The target was a DUF465 domain-containing protein from Microvirga.

Target sequence: MSTHVDYQPVQSASGPRRIYSPDLLPHMQSLLAEIADLDCALEKDLQATKNSSYSEAHKSELIQELKRRHRERHTPIAMELAALEKKVAQELQL

Starting binder sequence: MNVEKLYRFVAEPMSPEAGLRFAARQLFLQMPGPENLEEIHRLLLELGRRLAEAKGEEVTDEDVDRAFESARREFQ

Here is the predicted structure of the unmutated complex.
Amino acid sequence: MSTHVDYQPVQSASGPRRIYSPDLLPHMQSLLAEIADLDCALEKDLQATKNSSYSEAHKSELIQELKRRHRERHTPIAMELAALEKKVAQELQL
Amino acid sequence: MNVEKLYRFVAEPMSPEAGLRFAARQLFLQMPGPENLEEIHRLLLELGRRLAEAKGEEVTDEDVDRAFESARREFQ
Repeated sequence: MSTHVDYQPVQSASGPRRIYSPDLLPHMQSLLAEIADLDCALEKDLQATKNSSYSEAHKSELIQELKRRHRERHTPIAMELAALEKKVAQELQL
Repeated sequence: MNVEKLYRFVAEPMSPEAGLRFAARQLFLQMPGPENLEEIHRLLLELGRRLAEAKGEEVTDEDVDRAFESARREFQ
């Protein structure tokens, strides 16, 4: 399958070179915000579980399920973000 | 290493929280391995201070630690 560019170079005043599209950083921020929201929701649910009157065994089961659901939602967002991050890494070289 | 490239990349287009998460993920991506954990954390603390100064917002060590731990869980 051809991976035709989802990312196109934007010409600069110093001449053509590969750079980010104008939508790349807003898209990355949106994905990062989604991840932050998922993390916040997990932390809130974990705290509620830890403060509950359930047995310790039941708390452990609930915590594992909360983390599993977080992973399910997080993974596709993280994969999309990772693809964009690799494009940025070519330009940002630390 | 210093945070100048990361700062210039994120300071204008991103909120401090998003910028810290972006930077953490870039650092783990480009500096893999457990021997770099302390340096990555130090760089993120420095970035957080610069972002707080530049934007007139308080960025706490807790904000930095959240971004660091989120990236660490994914890249470990």

All structures and outcomes here come from computation, and none reflects a measured affinity.

## Candidate 1

Changing binder Arg25 to Tyr was predicted to be strongly deleterious. From helix 2, the arginine had lain against target Leu81 and formed a salt bridge with Glu85. With tyrosine, the binder could not be placed reliably, perhaps because a rigid, neutral ring cannot reproduce that pairing.

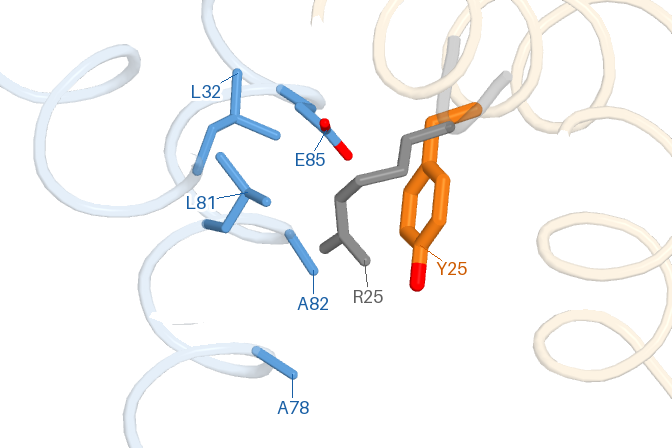
Binder Arg25 to Tyr is shown near target Leu81 and Glu85, with the old side chain gray, the new one orange and target residues blue. Dashes in these pictures mark polar contacts in a single prediction; a bond that most other predictions lack is treated as absent in the text.

## Candidate 2

With Arg21 changed to Ser, the binder underperformed badly in silico. This helix 2 arginine had rested on target Ala36 and paired with Asp39. The variant had no dependable docking position, and serine was probably too short to cover this stretch of target helix.

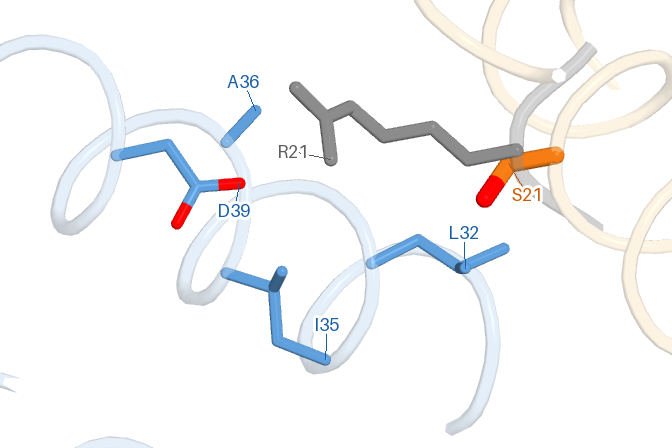
Binder Arg21 to Ser is shown beside target Leu32, Ile35, Ala36 and Asp39.

## Candidate 3

The substitution Phe22 to Ser was predicted to bind far worse. The ring, also on helix 2, had nestled among target Met28, Val88 and Leu92, linking two target helices. A small polar residue would leave that hydrophobic space empty, which may explain why no convincing complex emerged.

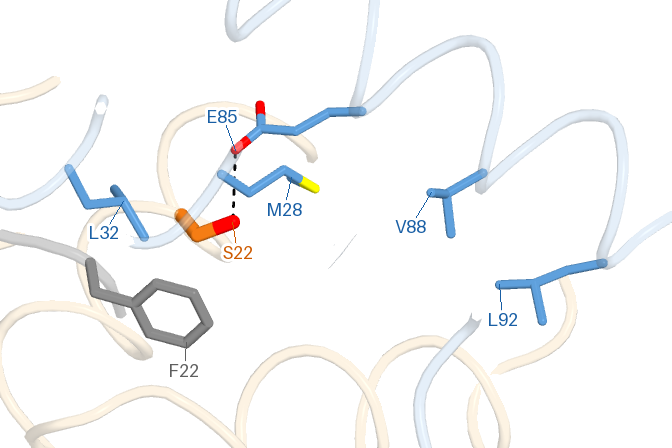
Binder Phe22 to Ser is shown among target Met28, Val88 and Leu92.

## Candidate 4

Leu6 to Pro and Arg25 to Glu together were predicted to be severely deleterious, leaving the binding mode unresolved. Binder Leu6 had touched target Leu94, and proline could have distorted helix 1. Glutamate at position 25 would face target Glu85 with a like charge. Either substitution could have been responsible.

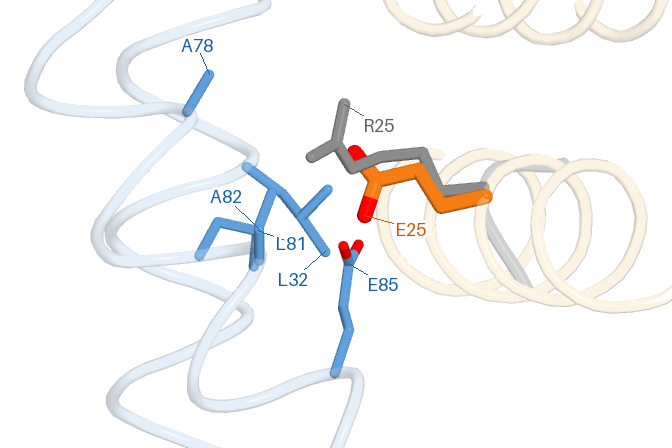
Binder Arg25 to Glu, laid onto the earlier design's pose, is shown near target Leu81 and Glu85.

## Candidate 5

A candidate combining Phe22 to Pro with Ser70 to Thr underperformed by a wide margin in silico. Its placement was uncertain. Proline removed the aromatic ring and probably strained helix 2, while threonine added a branch where Ser70, on helix 4, had hydrogen-bonded to target Asp39. Their effects could not be separated.

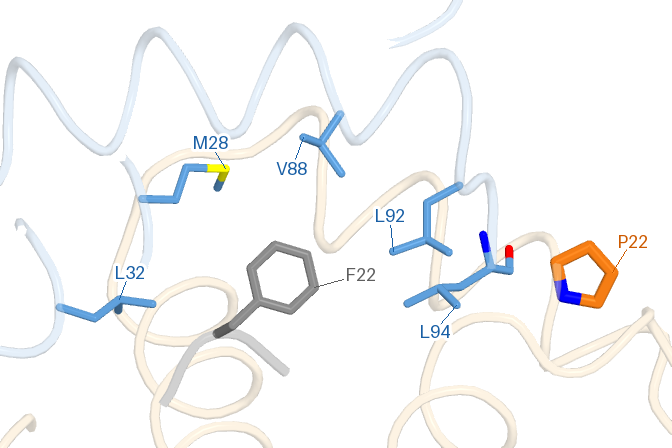
Binder Phe22 to Pro, overlaid on the earlier design's pose, is shown with target Met28, Val88 and Leu92.

## Candidate 6

Replacing Tyr7 with Arg gave a binder predicted to bind much worse, with no trustworthy model of the complex. This helix 1 tyrosine had made no persistent contact with the target, so the contacts did not explain the loss. It may have supported the binder's own fold.

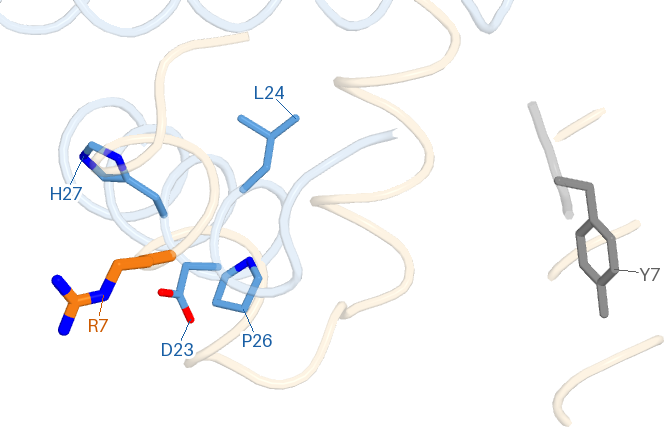
Binder Tyr7 to Arg, placed on the earlier design's pose, is shown near target Asp23, Leu24, Pro26 and His27.

## Candidate 7

Met14 to Ser was predicted to be highly deleterious. From the loop between binder helices 1 and 2, methionine had reached target Gln29 and Leu32. The variant found no well-defined position, suggesting that this long nonpolar side chain helped to anchor the loop.

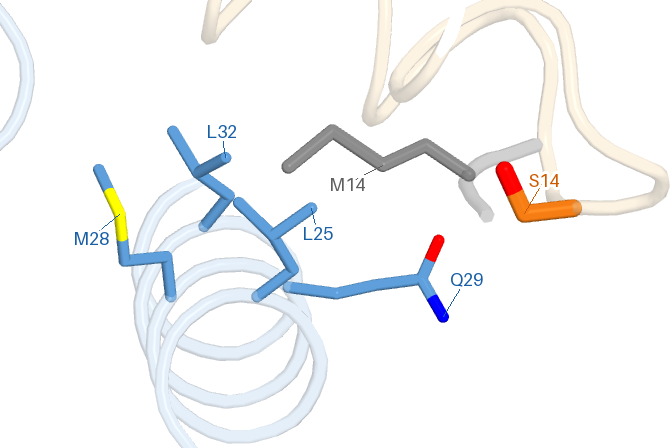
Binder Met14 to Ser, laid onto the earlier design's pose, is shown with target Leu25, Met28, Gln29 and Leu32.

## Candidate 8

Introducing Arg21 to Phe alongside Gln26 to Tyr made the binder underperform markedly in silico. Arg21 had met target Ala36 and Asp39, while Gln26 had touched Leu92 and hydrogen-bonded to the Glu85 backbone. Two rigid rings on helix 2 may have crowded the interface, but no reliable complex was obtained and neither could be blamed individually.

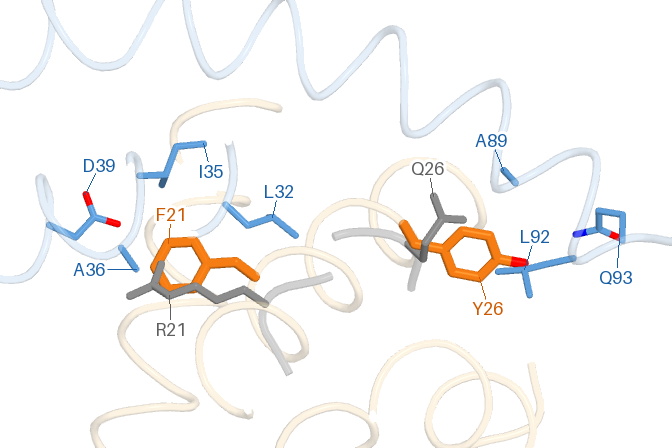
Binder Arg21 to Phe and Gln26 to Tyr are shown near target Ala36, Asp39, Ala89 and Leu92.

## Candidate 9

The Glu74 to Gln candidate was predicted to bind worse. On helix 4, glutamate had only grazed target His74 and Ala78. Glutamine settled against that histidine, and binder Lys5 gained contact with target Leu92. These gains did not explain the decline, though the lost negative charge may have mattered.

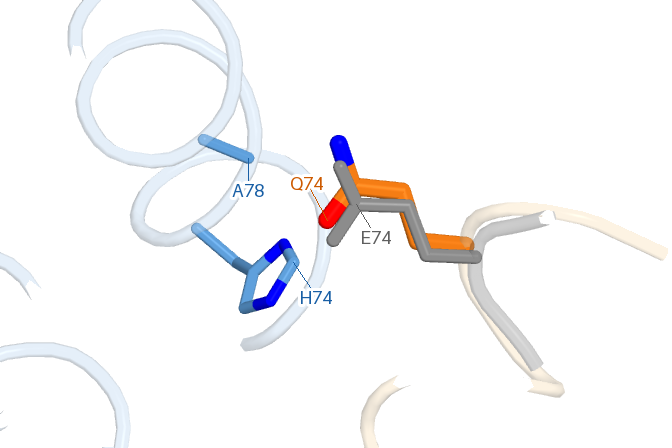
Binder Glu74 to Gln is shown beside target His74 and Ala78.

## Candidate 10

Exchanging Arg25 for Lys was predicted to be strongly deleterious. The charge was preserved, yet the binder again lacked a credible docking position. Taken with the tyrosine result, this suggested that the site at target Leu81 and Glu85 depended on arginine's longer reach and flat, hydrogen-bonding guanidinium group.

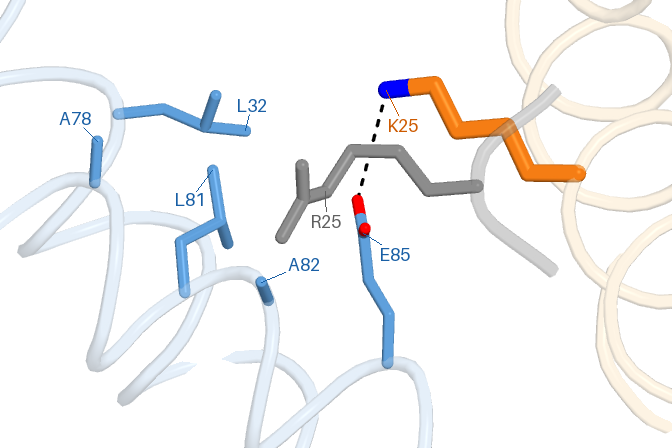
Binder Arg25 to Lys is shown near target Leu81 and Glu85.

## Candidate 11

With Arg21 changed to Met, the candidate outperformed the starting binder in silico and became the working design. Methionine gave up the salt bridge to target Asp39 but lay across Leu32, Ile35 and Ala36. This nonpolar patch apparently suited a long, flexible hydrophobic chain, which serine could not supply.

Elsewhere, binder Glu74 moved against target His74, and binder Lys5 lost its hydrogen bond to the Gln93 backbone. Binder Gln26 shifted its hydrogen bond from the backbone of target Glu85 to the side chain.

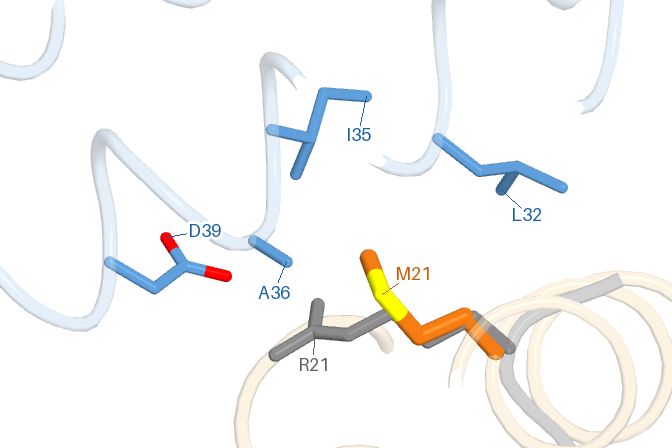
Binder Arg21 to Met is shown with target Leu32, Ile35, Ala36 and Asp39.

## Candidate 12

Gln26 to Met, made on the new working design, was predicted to bind worse. Methionine touched target Glu85 and Leu94 but could not keep glutamine's hydrogen bond to Glu85. In this setting, the nonpolar contact seemed a poor trade for the polar one.

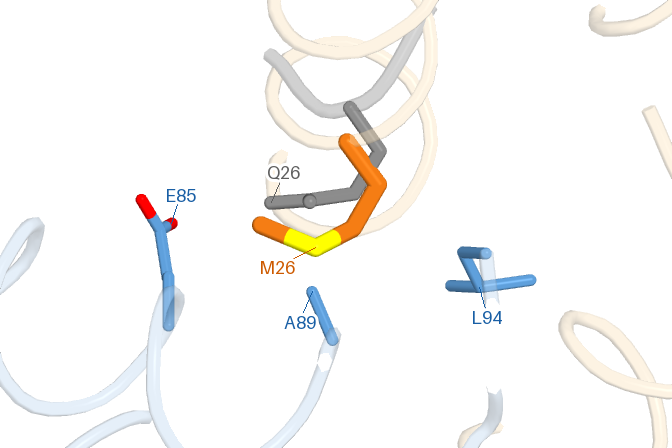
Binder Gln26 to Met is shown near target Glu85, Ala89 and Leu94.

## Candidate 13

Changing Ala18 to Pro was predicted to be neutral, and it was not kept. Proline retained contact with target Gln29 and added Leu32. Binder Glu74 gained a hydrogen bond to target His74, while binder Gln26 lost its bond to Glu85. Position 18 lay near the start of helix 2, where proline is often tolerated.

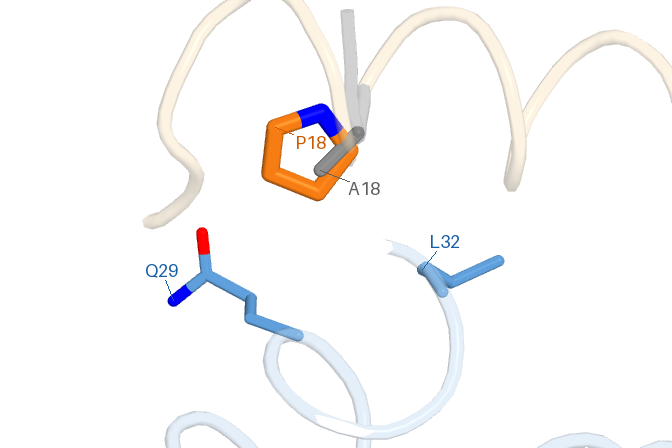
Binder Ala18 to Pro is shown beside target Gln29 and Leu32.

## Candidate 14

The Arg73 to Lys candidate fell far short of the working design in silico. In that design, this helix 4 arginine formed a salt bridge with target Asp39. Lysine made no lasting target contact, and the bond from binder Gln26 to target Glu85 also disappeared. As at position 25, charge alone appeared insufficient.

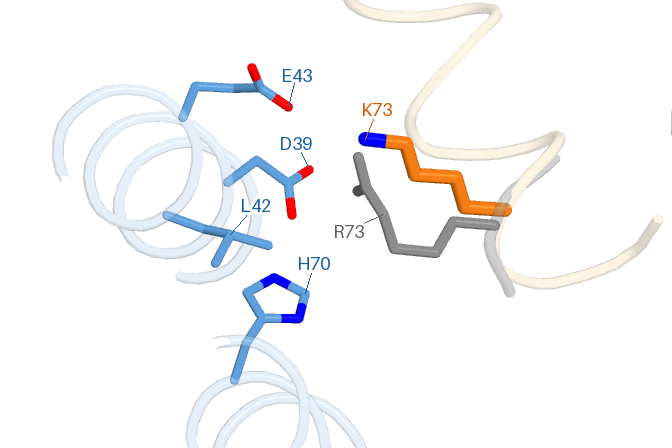
Binder Arg73 to Lys is shown with target Asp39, Leu42, Glu43 and His70.

## Candidate 15

Reversing a charge with Glu12 to Lys was predicted to weaken binding greatly. The helix 1 glutamate had only brushed target Ser14, and lysine had no consistent partner. Binder Gln26 lost its bond to target Glu85, but that had also happened in the neutral Pro18 candidate. The contacts left so large a drop unexplained.

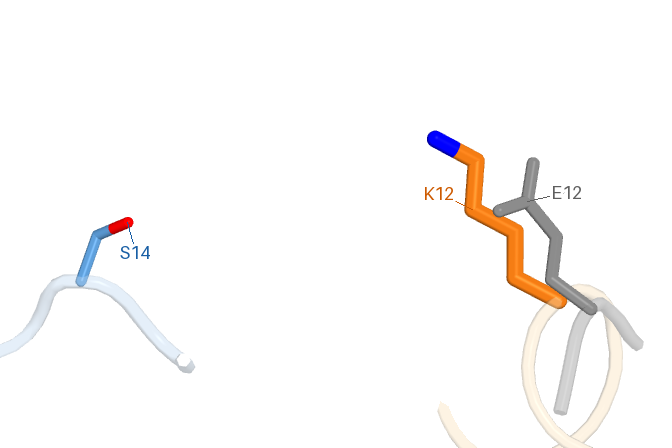
Binder Glu12 to Lys is shown near target Ser14.

## Candidate 16

Glu69 to Arg was predicted to be beneficial, and it joined Met21 in the working design. The helix 4 glutamate had no regular target contact, whereas arginine formed a salt bridge with target Glu43. Binder Arg73 now paired with Glu43 too. Turning a negative charge positive beside this acidic patch probably accounted for the gain, which came despite the loss of binder Gln26's hydrogen bond to target Glu85.

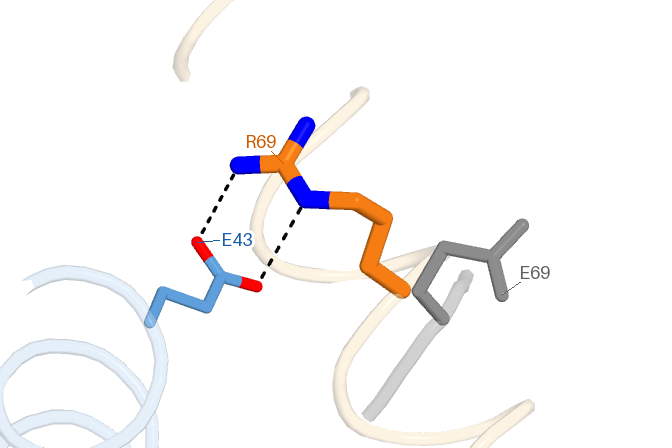
Binder Glu69 to Arg is shown with target Glu43.

## Candidate 17

Ser15 to Asn combined with Gln26 to Met performed about as well as the working design in silico and was set aside. In the loop, Asn15 kept the backbone hydrogen bond to target Gln29 and added one through its side chain. Met26 rested on target Glu85, which Gln26 had by then only skimmed, along with Ala89. Binder Ala18 gained contact with target Leu32 and binder Phe22 with Val88, while binder Pro13 lost a backbone hydrogen bond to Gln29.

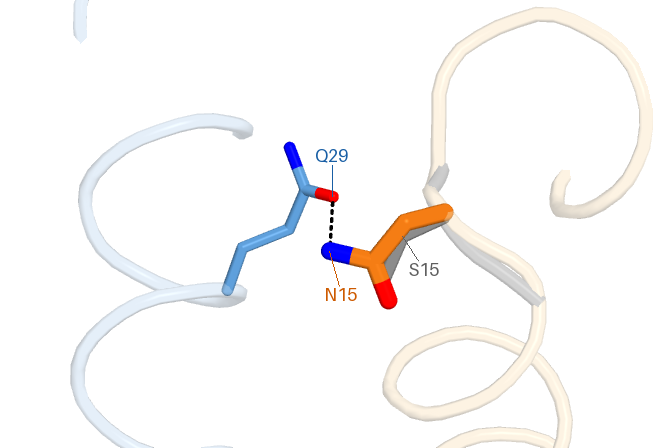
Binder Ser15 to Asn is shown beside target Gln29.

## Candidate 18

On its own, Ser15 to Asn was predicted to be neutral and was not adopted. The same changes appeared around target Gln29, Leu32 and Val88, so the new hydrogen bond may simply have offset the one lost from binder Pro13. The comparison also implied that Met26 had cost little in the previous candidate, perhaps because Gln26 no longer had a hydrogen bond to lose.

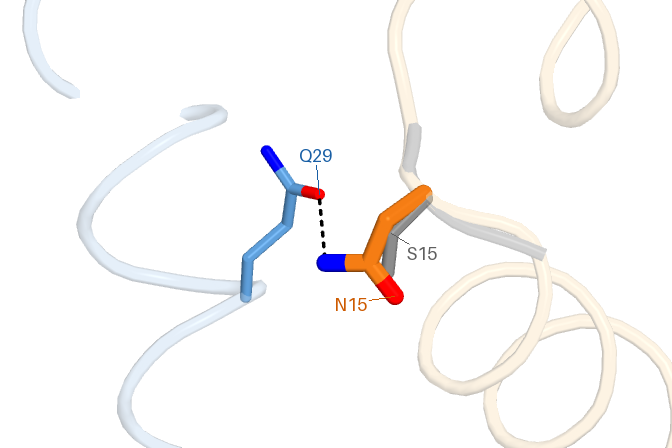
The single binder substitution Ser15 to Asn is shown with target Gln29.

## Candidate 19

Pairing Pro13 to Asn with Ser15 to Asn outperformed the working design in silico, and both were kept. At the end of helix 1, Asn13 still touched target Leu25 but lacked proline's backbone bond to Gln29. Asn15 held Gln29 through backbone and side chain. Binder Met14 gained contact with target Met28, as did Ala18 with Leu32 and Phe22 with Val88.

Since Asn15 alone had been neutral, Asn13 made the difference in this background, although it was never tested without Asn15. Removing the rigid proline may have let the loop seat Met14 more snugly.

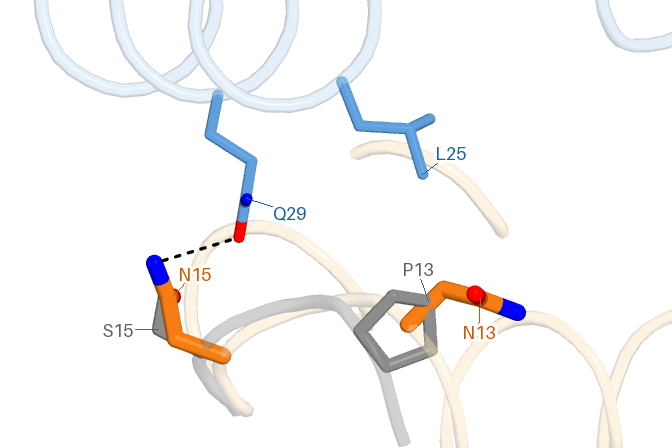
Binder Pro13 to Asn and Ser15 to Asn are shown with target Leu25 and Gln29.

## What the predictions favor

The best design carried Pro13 to Asn, Ser15 to Asn, Arg21 to Met and Glu69 to Arg. It was predicted to bind far better than the starting binder, with a confidently modelled interface.

Final binder sequence: MNVEKLYRFVAENMNPEAGLMFAARQLFLQMPGPENLEEIHRLLLELGRRLAEAKGEEVTDEDVDRAFRSARREFQ

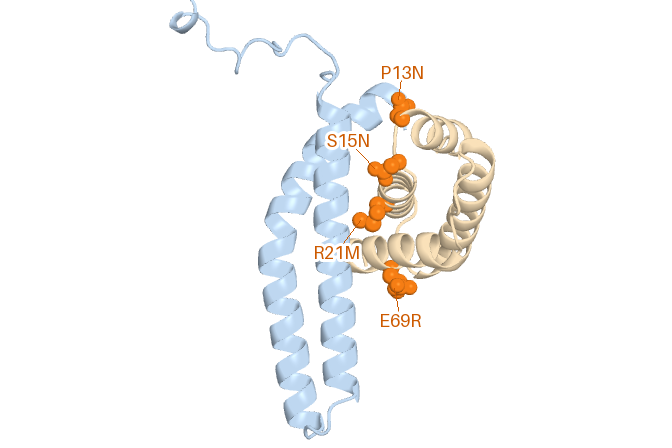
The final complex is shown with the target pale blue, the binder pale orange and the side chains that differ from the start as orange spheres.

The predictions favored substantial nonpolar side chains at the center of the interface. Binder Phe22 sat against target Met28 and Val88, Met21 covered Leu32, Ile35 and Ala36, and Met14 reached Met28 and Gln29. Binder Phe9 and Leu6 extended this surface to target Leu25, Leu92 and Leu94, though neither was tested alone. In the loop, asparagines at binder positions 13 and 15 were favored together, meeting target Leu25 and Gln29.

The target's acidic residues were best matched by arginine: binder Arg25 for Glu85, Arg73 for Asp39 and Glu43, and Arg69 for Glu43. Binder Ser70 added a hydrogen bond to Asp39.

The predictions argued against serine at binder positions 14, 21 or 22, tyrosine at 25, and even lysine at 25 or 73. Methionine at 26 was at best neutral. They also disfavored Tyr7 to Arg, Glu12 to Lys and Glu74 to Gln, so a binder residue with little visible target contact was not necessarily free to change.